# Designing a minibinder against Hemicentin-2

Target, Hemicentin-2 from Trichonephila clavata (possibly a single domain): MLGDSRDVVEGETLRLPCRFHSALGSSTTLYFWSRVNKEGKDNAAINAAALDPHYNIDFSPQEGKYDLLISKANYDKDNGKFECWLKEGGSGVDIYSVSYVVTVLNYNFNIFRLYAIS

Starting binder: MSKKEKVLEILRSLNNDPKLEKFVEDVFDAADGDSVSIEQWLKVVKALVKQWEAEQAAKEAQQ

Computed backbone of the complex, before any changes:
């Protein structure tokens, strides 16, 4: 399964949309963002709670929205795969998912890429 | 004491409604909750309690 690619310059803000049909969002639906980076796999958010100080959640299930906002993009933490999951409460059955491969461009990486392209 | 039991104890100190406890337990199980630190769980539990209480208040206002 391939995720969408997203590039962000280190220190900038990136929004990762998680948009679903509003009928899927209920009071018993469980919402997660997972993160896989060089440190391993962990949770980036659980429902409205962002689990990193520079993350925020734009959560409006009645509008089918569970977006992850990554502020101050960090080269070490935010390079990697981010997955949004909706699961049915109780059963834990997967309802919906979308994934992104995020590339954070730092100063050294930006300079190298600029020369390689030009 | 298991991490799940610690998380449920934190929850009960904030709101001891059994329906909320079942929901938080479901969150723990679905999130692979053992991989989440206790510090992060404190933040998560506070957010879930706030959301649940707001939803309950909204239901009562409609009655």
């Amino acid at each position: 399964m391939l995720g969408d690619s997203r590039d962000v310059v280190e220190g900038e803000t990136l929004r990762l949309p998680c948009r679903f049909h509003s009928a899927l969002g209920s009071s018993t639906t469980l919402y997660f963002w997972s993160r896989v980076n060089k440190e391993g796999k962990d949770n980036a958010a659980i429902n409205a709670a962002a689990l990193d100080p520079h993350y925020n959640i734009d959560f409006s299930p009645q509008e089918g929205k569970y977006d992850l906002l990554i502020s101050k993009a960090n080269y070490d933490k935010d390079n990697g795969k981010f997955e949004c999951w909706l699961k049915e409460g109780g059963s834990g059955v997967d309802i919906y998912s979308v994934s992104y491969v995020v590339t954070v461009l730092n100063y050294n990486f930006n300079i190298f890429r600029l020369y390689a392209i030009s | 004491m298991s991490k799940k039991e610690k998380v449920l104890e934190i929850l009960r100190s904030l709101n001891n409604d059994p329906k909320l406890e079942k929901f938080v337990e479901d969150v723990f199980d679905a999130a692979d909750g053992d991989s989440v630190s206790i510090e992060q769980w404190l933040k998560v539990v506070k957010a879930l309690v706030k959301q649940w209480e707001a939803e309950q208040a909204a239901k009562e206002a409609q009655q």

All structures and binding outcomes here are computed predictions, not laboratory measurements.

## Gly30 and Leu31

With glycine in place of the binder's Ala30 and leucine in place of Ala31, computed binding went down. Both alanines had rested against target Phe32. Glycine, lacking a side chain, gave that contact up. Leucine reached target Leu30 and Ile46 but lost the backbone hydrogen bond to target Asn43. The starting design remained the reference.

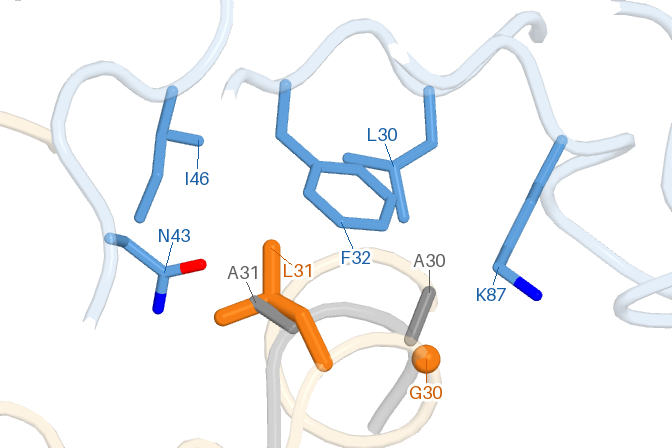
Binder Gly30 and Leu31 near target Leu30, Phe32 and Asn43, with old side chains gray, new ones orange and target residues blue. These views use one predicted model apiece and draw its polar contacts as dashes; the text goes by what most predictions agree on, which may be fewer bonds.

## Gln6, Leu51 and Asn62

Glutamine in place of Lys6, leucine in place of Gln51 and asparagine in place of Gln62 were expected to reduce affinity. Only binder position 51 had touched the target, grazing Asn47 and Phe59, and leucine held neither. So faint a contact explained little.

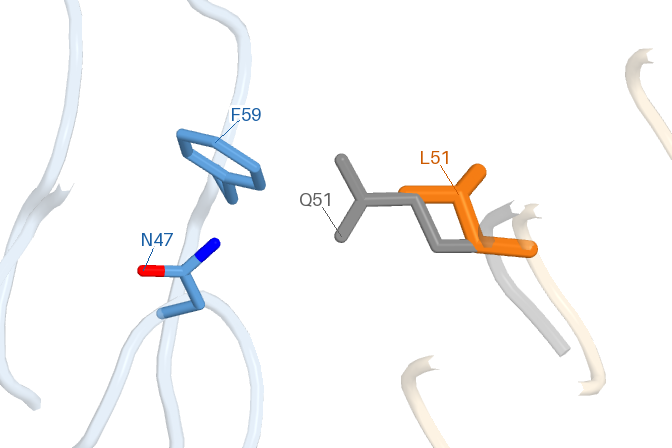
Leucine in place of binder Gln51, with target Asn47 and Phe59.

## Leu31 and Leu35

Leucine in place of both Ala31 and Ser35 lowered computed binding. Binder Leu31 again traded the hydrogen bond to target Asn43 for hydrophobic contacts, while binder Ala30 left target Phe32. In the binder's loop, Leu35 lost serine's light touch on Asn43. Extra bulk at 31 may have shifted the helix.

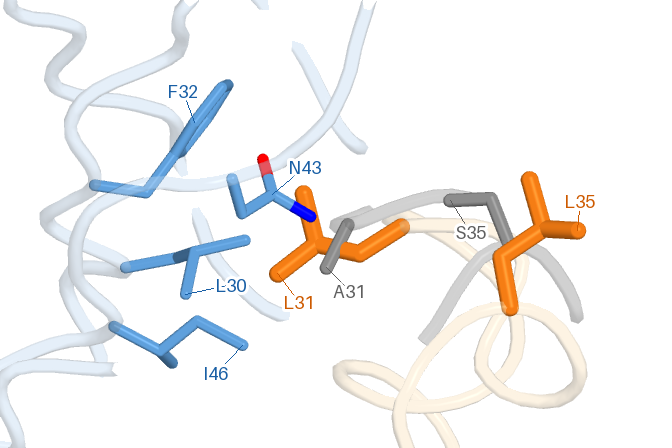
Binder Leu31 and Leu35 with target Leu30, Phe32, Asn43 and Ile46.

## Tyr26 and Ile30

This candidate carried tyrosine in place of Asp26 and isoleucine in place of Ala30, and computed binding fell. Aspartate had hydrogen-bonded to the backbone of target Gly90, whereas tyrosine lay along that loop and bonded to the backbone of Glu88 and Gly92. Ile30 met target Leu30 and Lys87, but binder positions 30 and 31 both lost target Phe32, which perhaps outweighed the gains.

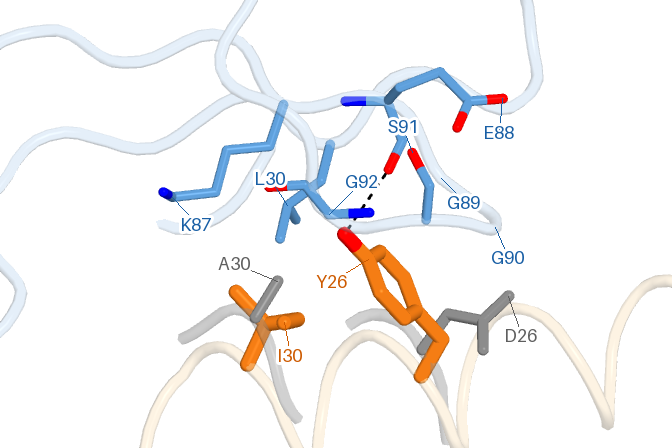
Binder Tyr26 and Ile30 with target Leu30 and Lys87 through Gly92.

## Ala11, Ala27 and Arg46

Alanine in place of both Leu11 and Val27, with arginine in place of Lys46, was expected to enhance affinity. Binder positions 11 and 46 had no lasting target contact, and Ala27, like valine, only brushed target Leu30 and Phe32. The gains came elsewhere: binder Ala31 met target Ile46, Ala47 met target Ala48, and Glu55 met target Ser27. The smaller side chain at 27 may have let the helices settle closer, though no mutation was tested alone. This candidate became the reference.

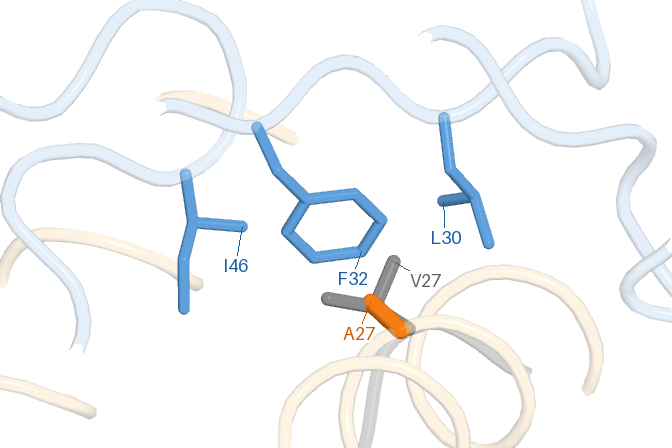
Alanine in place of binder Val27, with target Leu30, Phe32 and Ile46.

## Gln23, Trp47 and Ala51

Computed binding dropped sharply with glutamine in place of Phe23, tryptophan in place of Ala47 and alanine in place of Gln51. No reliable bound arrangement emerged. In the reference, Phe23 covered target Thr28 and Leu30, Ala47 touched target Ala48, and Gln51 hydrogen-bonded to target Asn47. Losing the ring, crowding Ala48 or removing that bond could each have contributed.

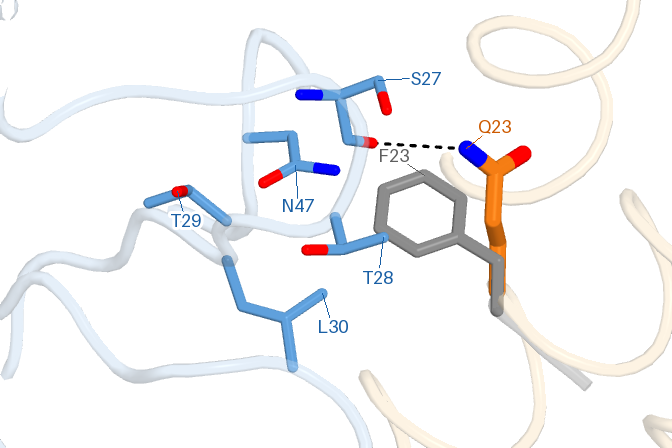
Glutamine in place of binder Phe23, with target Thr28, Leu30 and Asn47.

## Trp44 and Met55

Tryptophan in place of Val44 and methionine in place of Glu55 were expected to reduce affinity greatly, and the binder's placement became uncertain. Valine had fitted against target Ile46 and Ala49, where a double ring plausibly lacked room. The glutamate that touched target Ser27 was also gone.

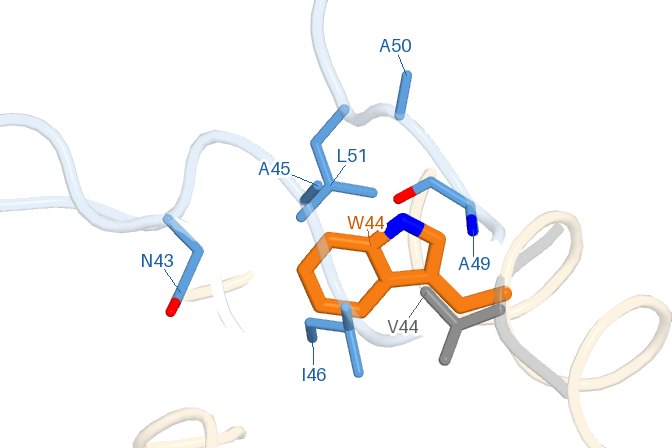
Binder Trp44 laid onto the reference pose, with target Ile46, Ala49 and Leu51.

## Leu31, Glu43 and Arg55

Leucine in place of Ala31, glutamate in place of Lys43 and arginine in place of Glu55 sent computed binding far down, leaving no dependable complex to inspect. Lys43 had lain against target Ala49 and hydrogen-bonded to the backbone of Ala50. Glutamate cannot donate a hydrogen bond to a backbone carbonyl, but the charge reversal at 55 and the bulk at 31 were also suspects.

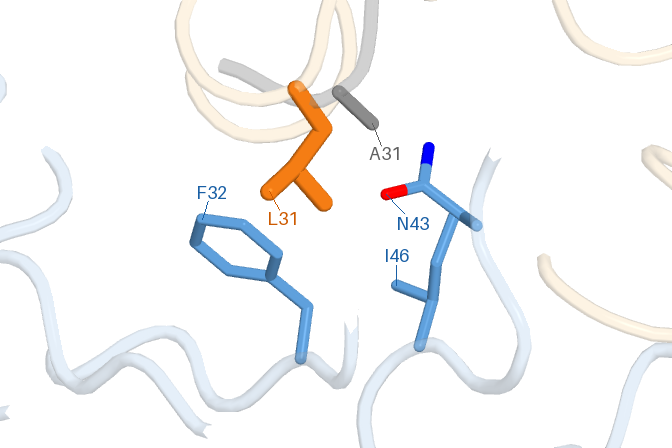
Leucine in place of binder Ala31, with target Phe32, Asn43 and Ile46.

## Met30 and Phe40

With methionine in place of Ala30 and phenylalanine in place of Gln40, computed binding declined. Methionine kept target Phe32 and added Leu30, Lys87, Gly89 and Gly92. Phenylalanine still touched target Leu51 but lost glutamine's hydrogen bond to its backbone, possibly costing more than the added packing returned.

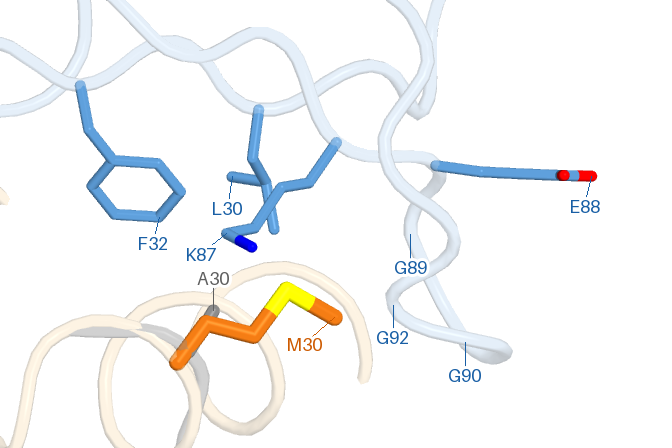
Methionine in place of binder Ala30, with target Leu30, Phe32, Lys87 and Gly92.

## Val30, Arg43 and Leu44

A large drop in computed binding followed valine in place of Ala30, arginine in place of Lys43 and leucine in place of Val44. The binder could not be placed with confidence. Each mutation enlarged a side chain already touching the target, at Phe32, Ala49 or Ile46, so crowding was a reasonable guess.

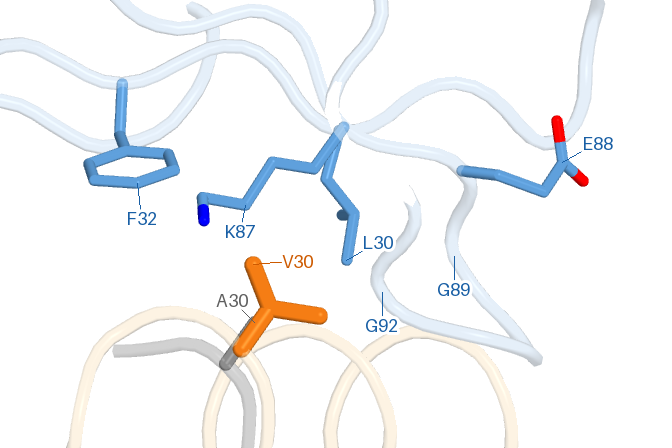
Valine in place of binder Ala30, with target Leu30, Phe32 and Lys87.

## Val26 and Leu40

Valine in place of Asp26 and leucine in place of Gln40 were expected to reduce affinity. Both stayed in contact, valine with target Leu30 and Gly89 and leucine with target Leu51. However, the hydrogen bonds to the backbone of target Gly90 and Leu51 disappeared, suggesting that these loops needed polar partners.

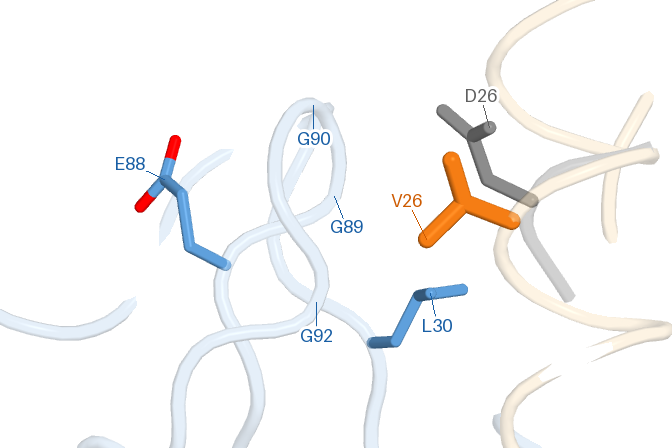
Valine in place of binder Asp26, with target Leu30, Gly89 and Gly90.

## Gly26 and Ser27

Glycine in place of Asp26 and serine in place of Ala27 cut computed binding steeply. Serine touched target Leu30, but glycine lost the bond to target Gly90 and only skimmed Gly89. Both residues also favor helices less than those they replaced, which may have loosened the binder's second helix.

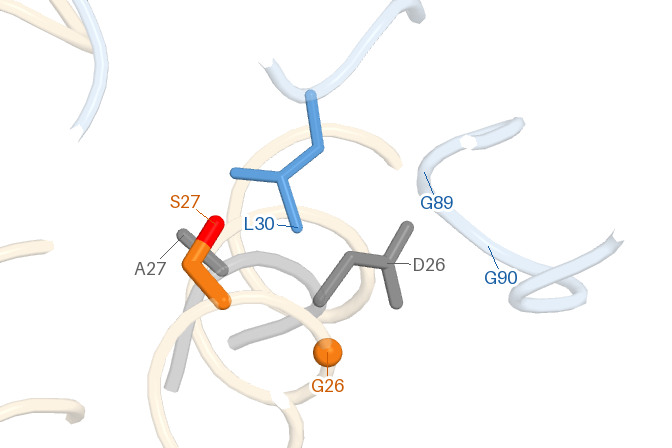
Binder Gly26 and Ser27 with target Leu30, Gly89 and Gly90.

## Met43 and Tyr44

Methionine in place of Lys43 and tyrosine in place of Val44 were expected to reduce affinity severely, and no trustworthy pose remained. Methionine lacked the amino group to bond with target Ala50, and tyrosine probably crowded target Ile46 and Ala49. Like tryptophan and leucine at 44, it was larger than valine, though each came with other mutations.

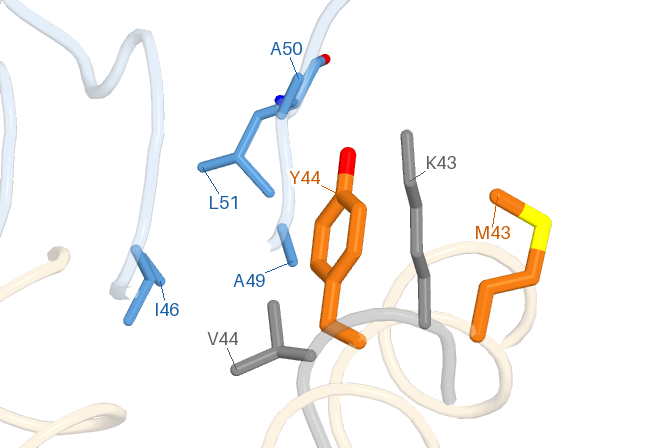
Binder Met43 and Tyr44 with target Ile46, Ala49, Ala50 and Leu51.

## Leu23 and Ile27

Computed binding went down with leucine in place of Phe23 and isoleucine in place of Ala27. Leucine only grazed target Thr28 and Leu30, which the broader ring had covered. Isoleucine reached target Phe32, but binder Ala31 and Ala47 lost target Ile46 and Ala48, respectively, as if the helices had been pushed outward.

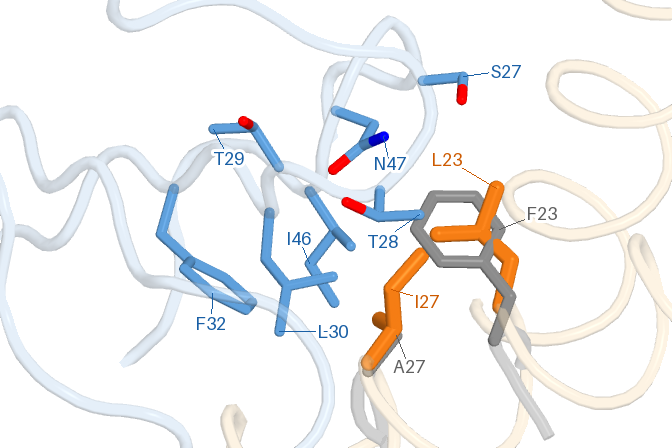
Binder Leu23 and Ile27 with target Thr28, Leu30, Phe32 and Ile46.

## Met10 and Glu51

Methionine in place of Ile10 and glutamate in place of Gln51 raised computed binding. Binder position 10 stayed off the interface. Glutamate left target Phe59 but kept the hydrogen bond to target Asn47, nestled against that residue and added a bond to the backbone of target Ala48. A carboxylate is a strong hydrogen-bond acceptor, which may have suited this loop. Both mutations entered the reference.

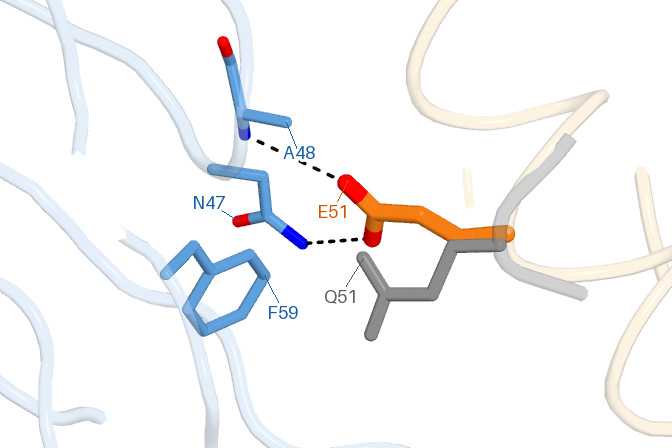
Glutamate in place of binder Gln51, with target Asn47, Ala48 and Phe59.

## Tyr30 and Phe52

With tyrosine in place of Ala30 and phenylalanine in place of Trp52, computed binding went up. Alanine had reached only target Phe32. Tyrosine kept it, spread over target Leu30, Lys87 and Gly92, and hydrogen-bonded to the backbone of Gly90 and Gly92. Methionine had covered similar ground without such bonds, so pairing a ring with a hydroxyl probably helped. Phe52 made no lasting target contact, though an indirect effect remained possible. This candidate became the reference.

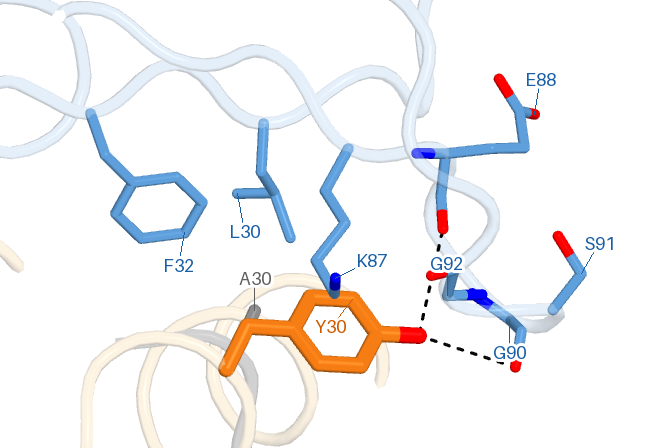
Tyrosine in place of binder Ala30, with target Leu30, Phe32, Lys87, Gly90 and Gly92.

## Ile43, Lys48 and Gln55

Isoleucine in place of Lys43, lysine in place of Leu48 and glutamine in place of Glu55 were expected to reduce affinity. Isoleucine lost the bond to target Ala50, and packing on target Ala49, Asn47 and Ser27 faded to glancing contact. The binder's third helix seemed to have loosened along its length.

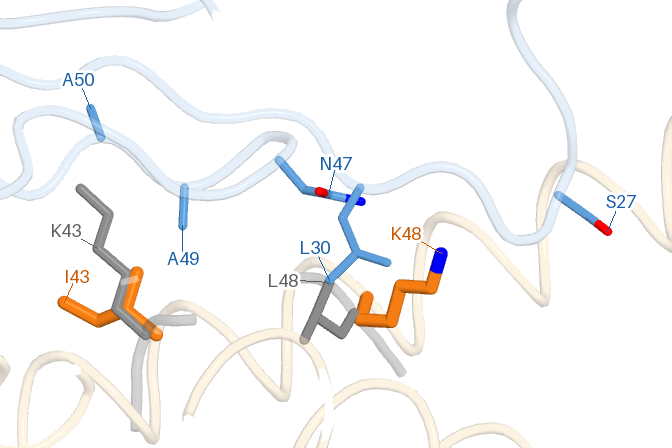
Binder Ile43 and Lys48 with target Ser27, Asn47, Ala49 and Ala50.

## Leu27, Leu30 and Lys40

Leucine in place of both Ala27 and Tyr30, with lysine in place of Gln40, drove computed binding far down. Lysine preserved the bond to target Leu51, and Leu27 added target Ile46. However, the binder's new Leu30 lost target Phe32, Lys87 and tyrosine's hydrogen bonds, while binder Glu51 lost its bond to target Asn47. The damage thus appeared to span both contacting helices.

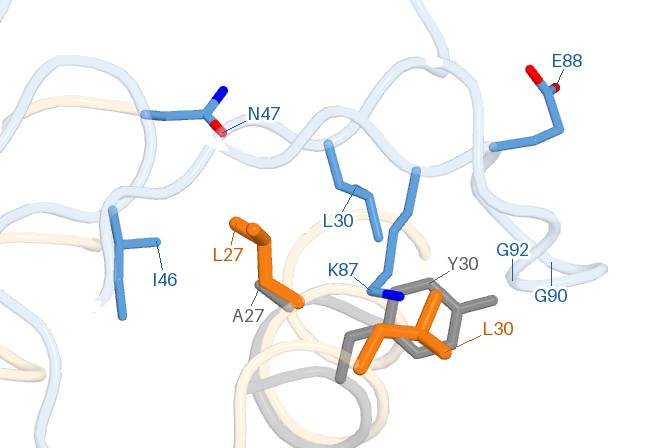
Binder Leu27 and Leu30 with target Leu30, Ile46, Lys87, Gly90 and Gly92.

## Leu23, Pro27 and Glu43

Leucine in place of Phe23, proline in place of Ala27 and glutamate in place of Lys43 were expected to reduce affinity greatly. Leucine lost target Leu30, and glutamate lost the bond to target Ala50. Proline touched target Leu30 and Ile46 but may have distorted its helix, since binder Tyr30 slid from target Leu30, Phe32 and Lys87 toward Gly90 and Ser91.

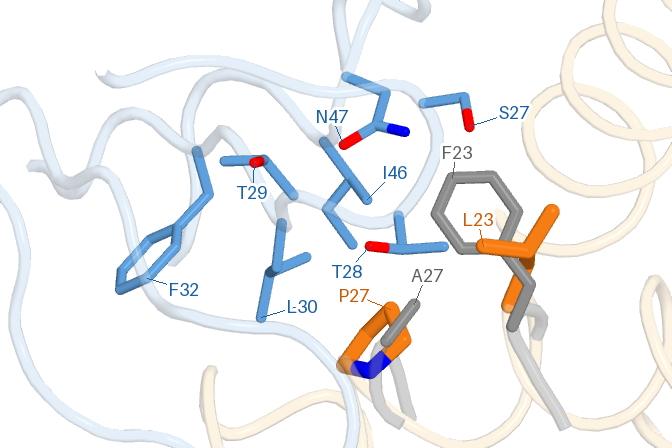
Binder Leu23 and Pro27 with target Thr28, Leu30, Phe32 and Ile46.

## What this target wants from a binder

The best design was the candidate that introduced Tyr30 and Phe52, which also inherited Met10, Ala11, Ala27, Arg46 and Glu51. Its computed binding was far above that of the starting design, and its interface was predicted with confidence.

Final binder: MSKKEKVLEMARSLNNDPKLEKFVEDAFDYADGDSVSIEQWLKVVRALVKEFEAEQAAKEAQQ

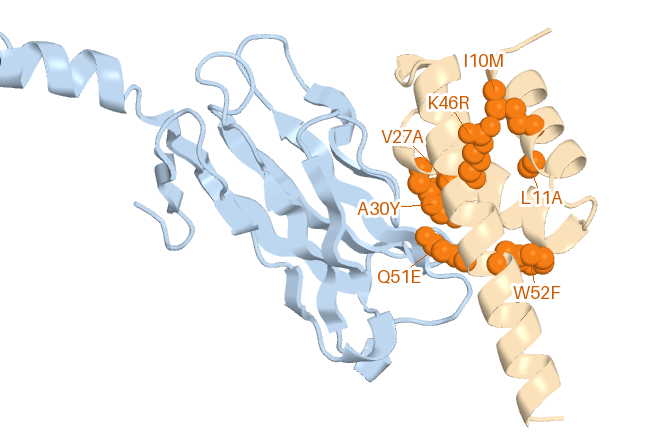
The final complex, with the target pale blue, the binder pale orange and the mutated side chains as orange spheres.

On the binder's second helix, the predictions favored aromatic rings at 23 and 30: phenylalanine over target Thr28 and Leu30, and tyrosine linking target Leu30 and Phe32 to the backbone of Gly90 and Gly92. They also favored aspartate at 26 for target Gly90, and alanine at 27 and 31 beside the target's hydrophobic side chains.

On the third helix, they favored compact Val44 against target Ile46 and Ala49, Leu48 against target Asn47, and Glu55 beside target Ser27. Polar Gln40, Lys43 and Glu51 supplied hydrogen bonds to target Leu51, Ala50 and Asn47, respectively.

The predictions argued against bulk at 27, 31 or 44, glycine or proline within the second helix, and hydrophobic replacements for the hydrogen-bonding side chains. Because mutations always came in groups, these preferences remained inferences, but more contact alone often failed to raise computed binding.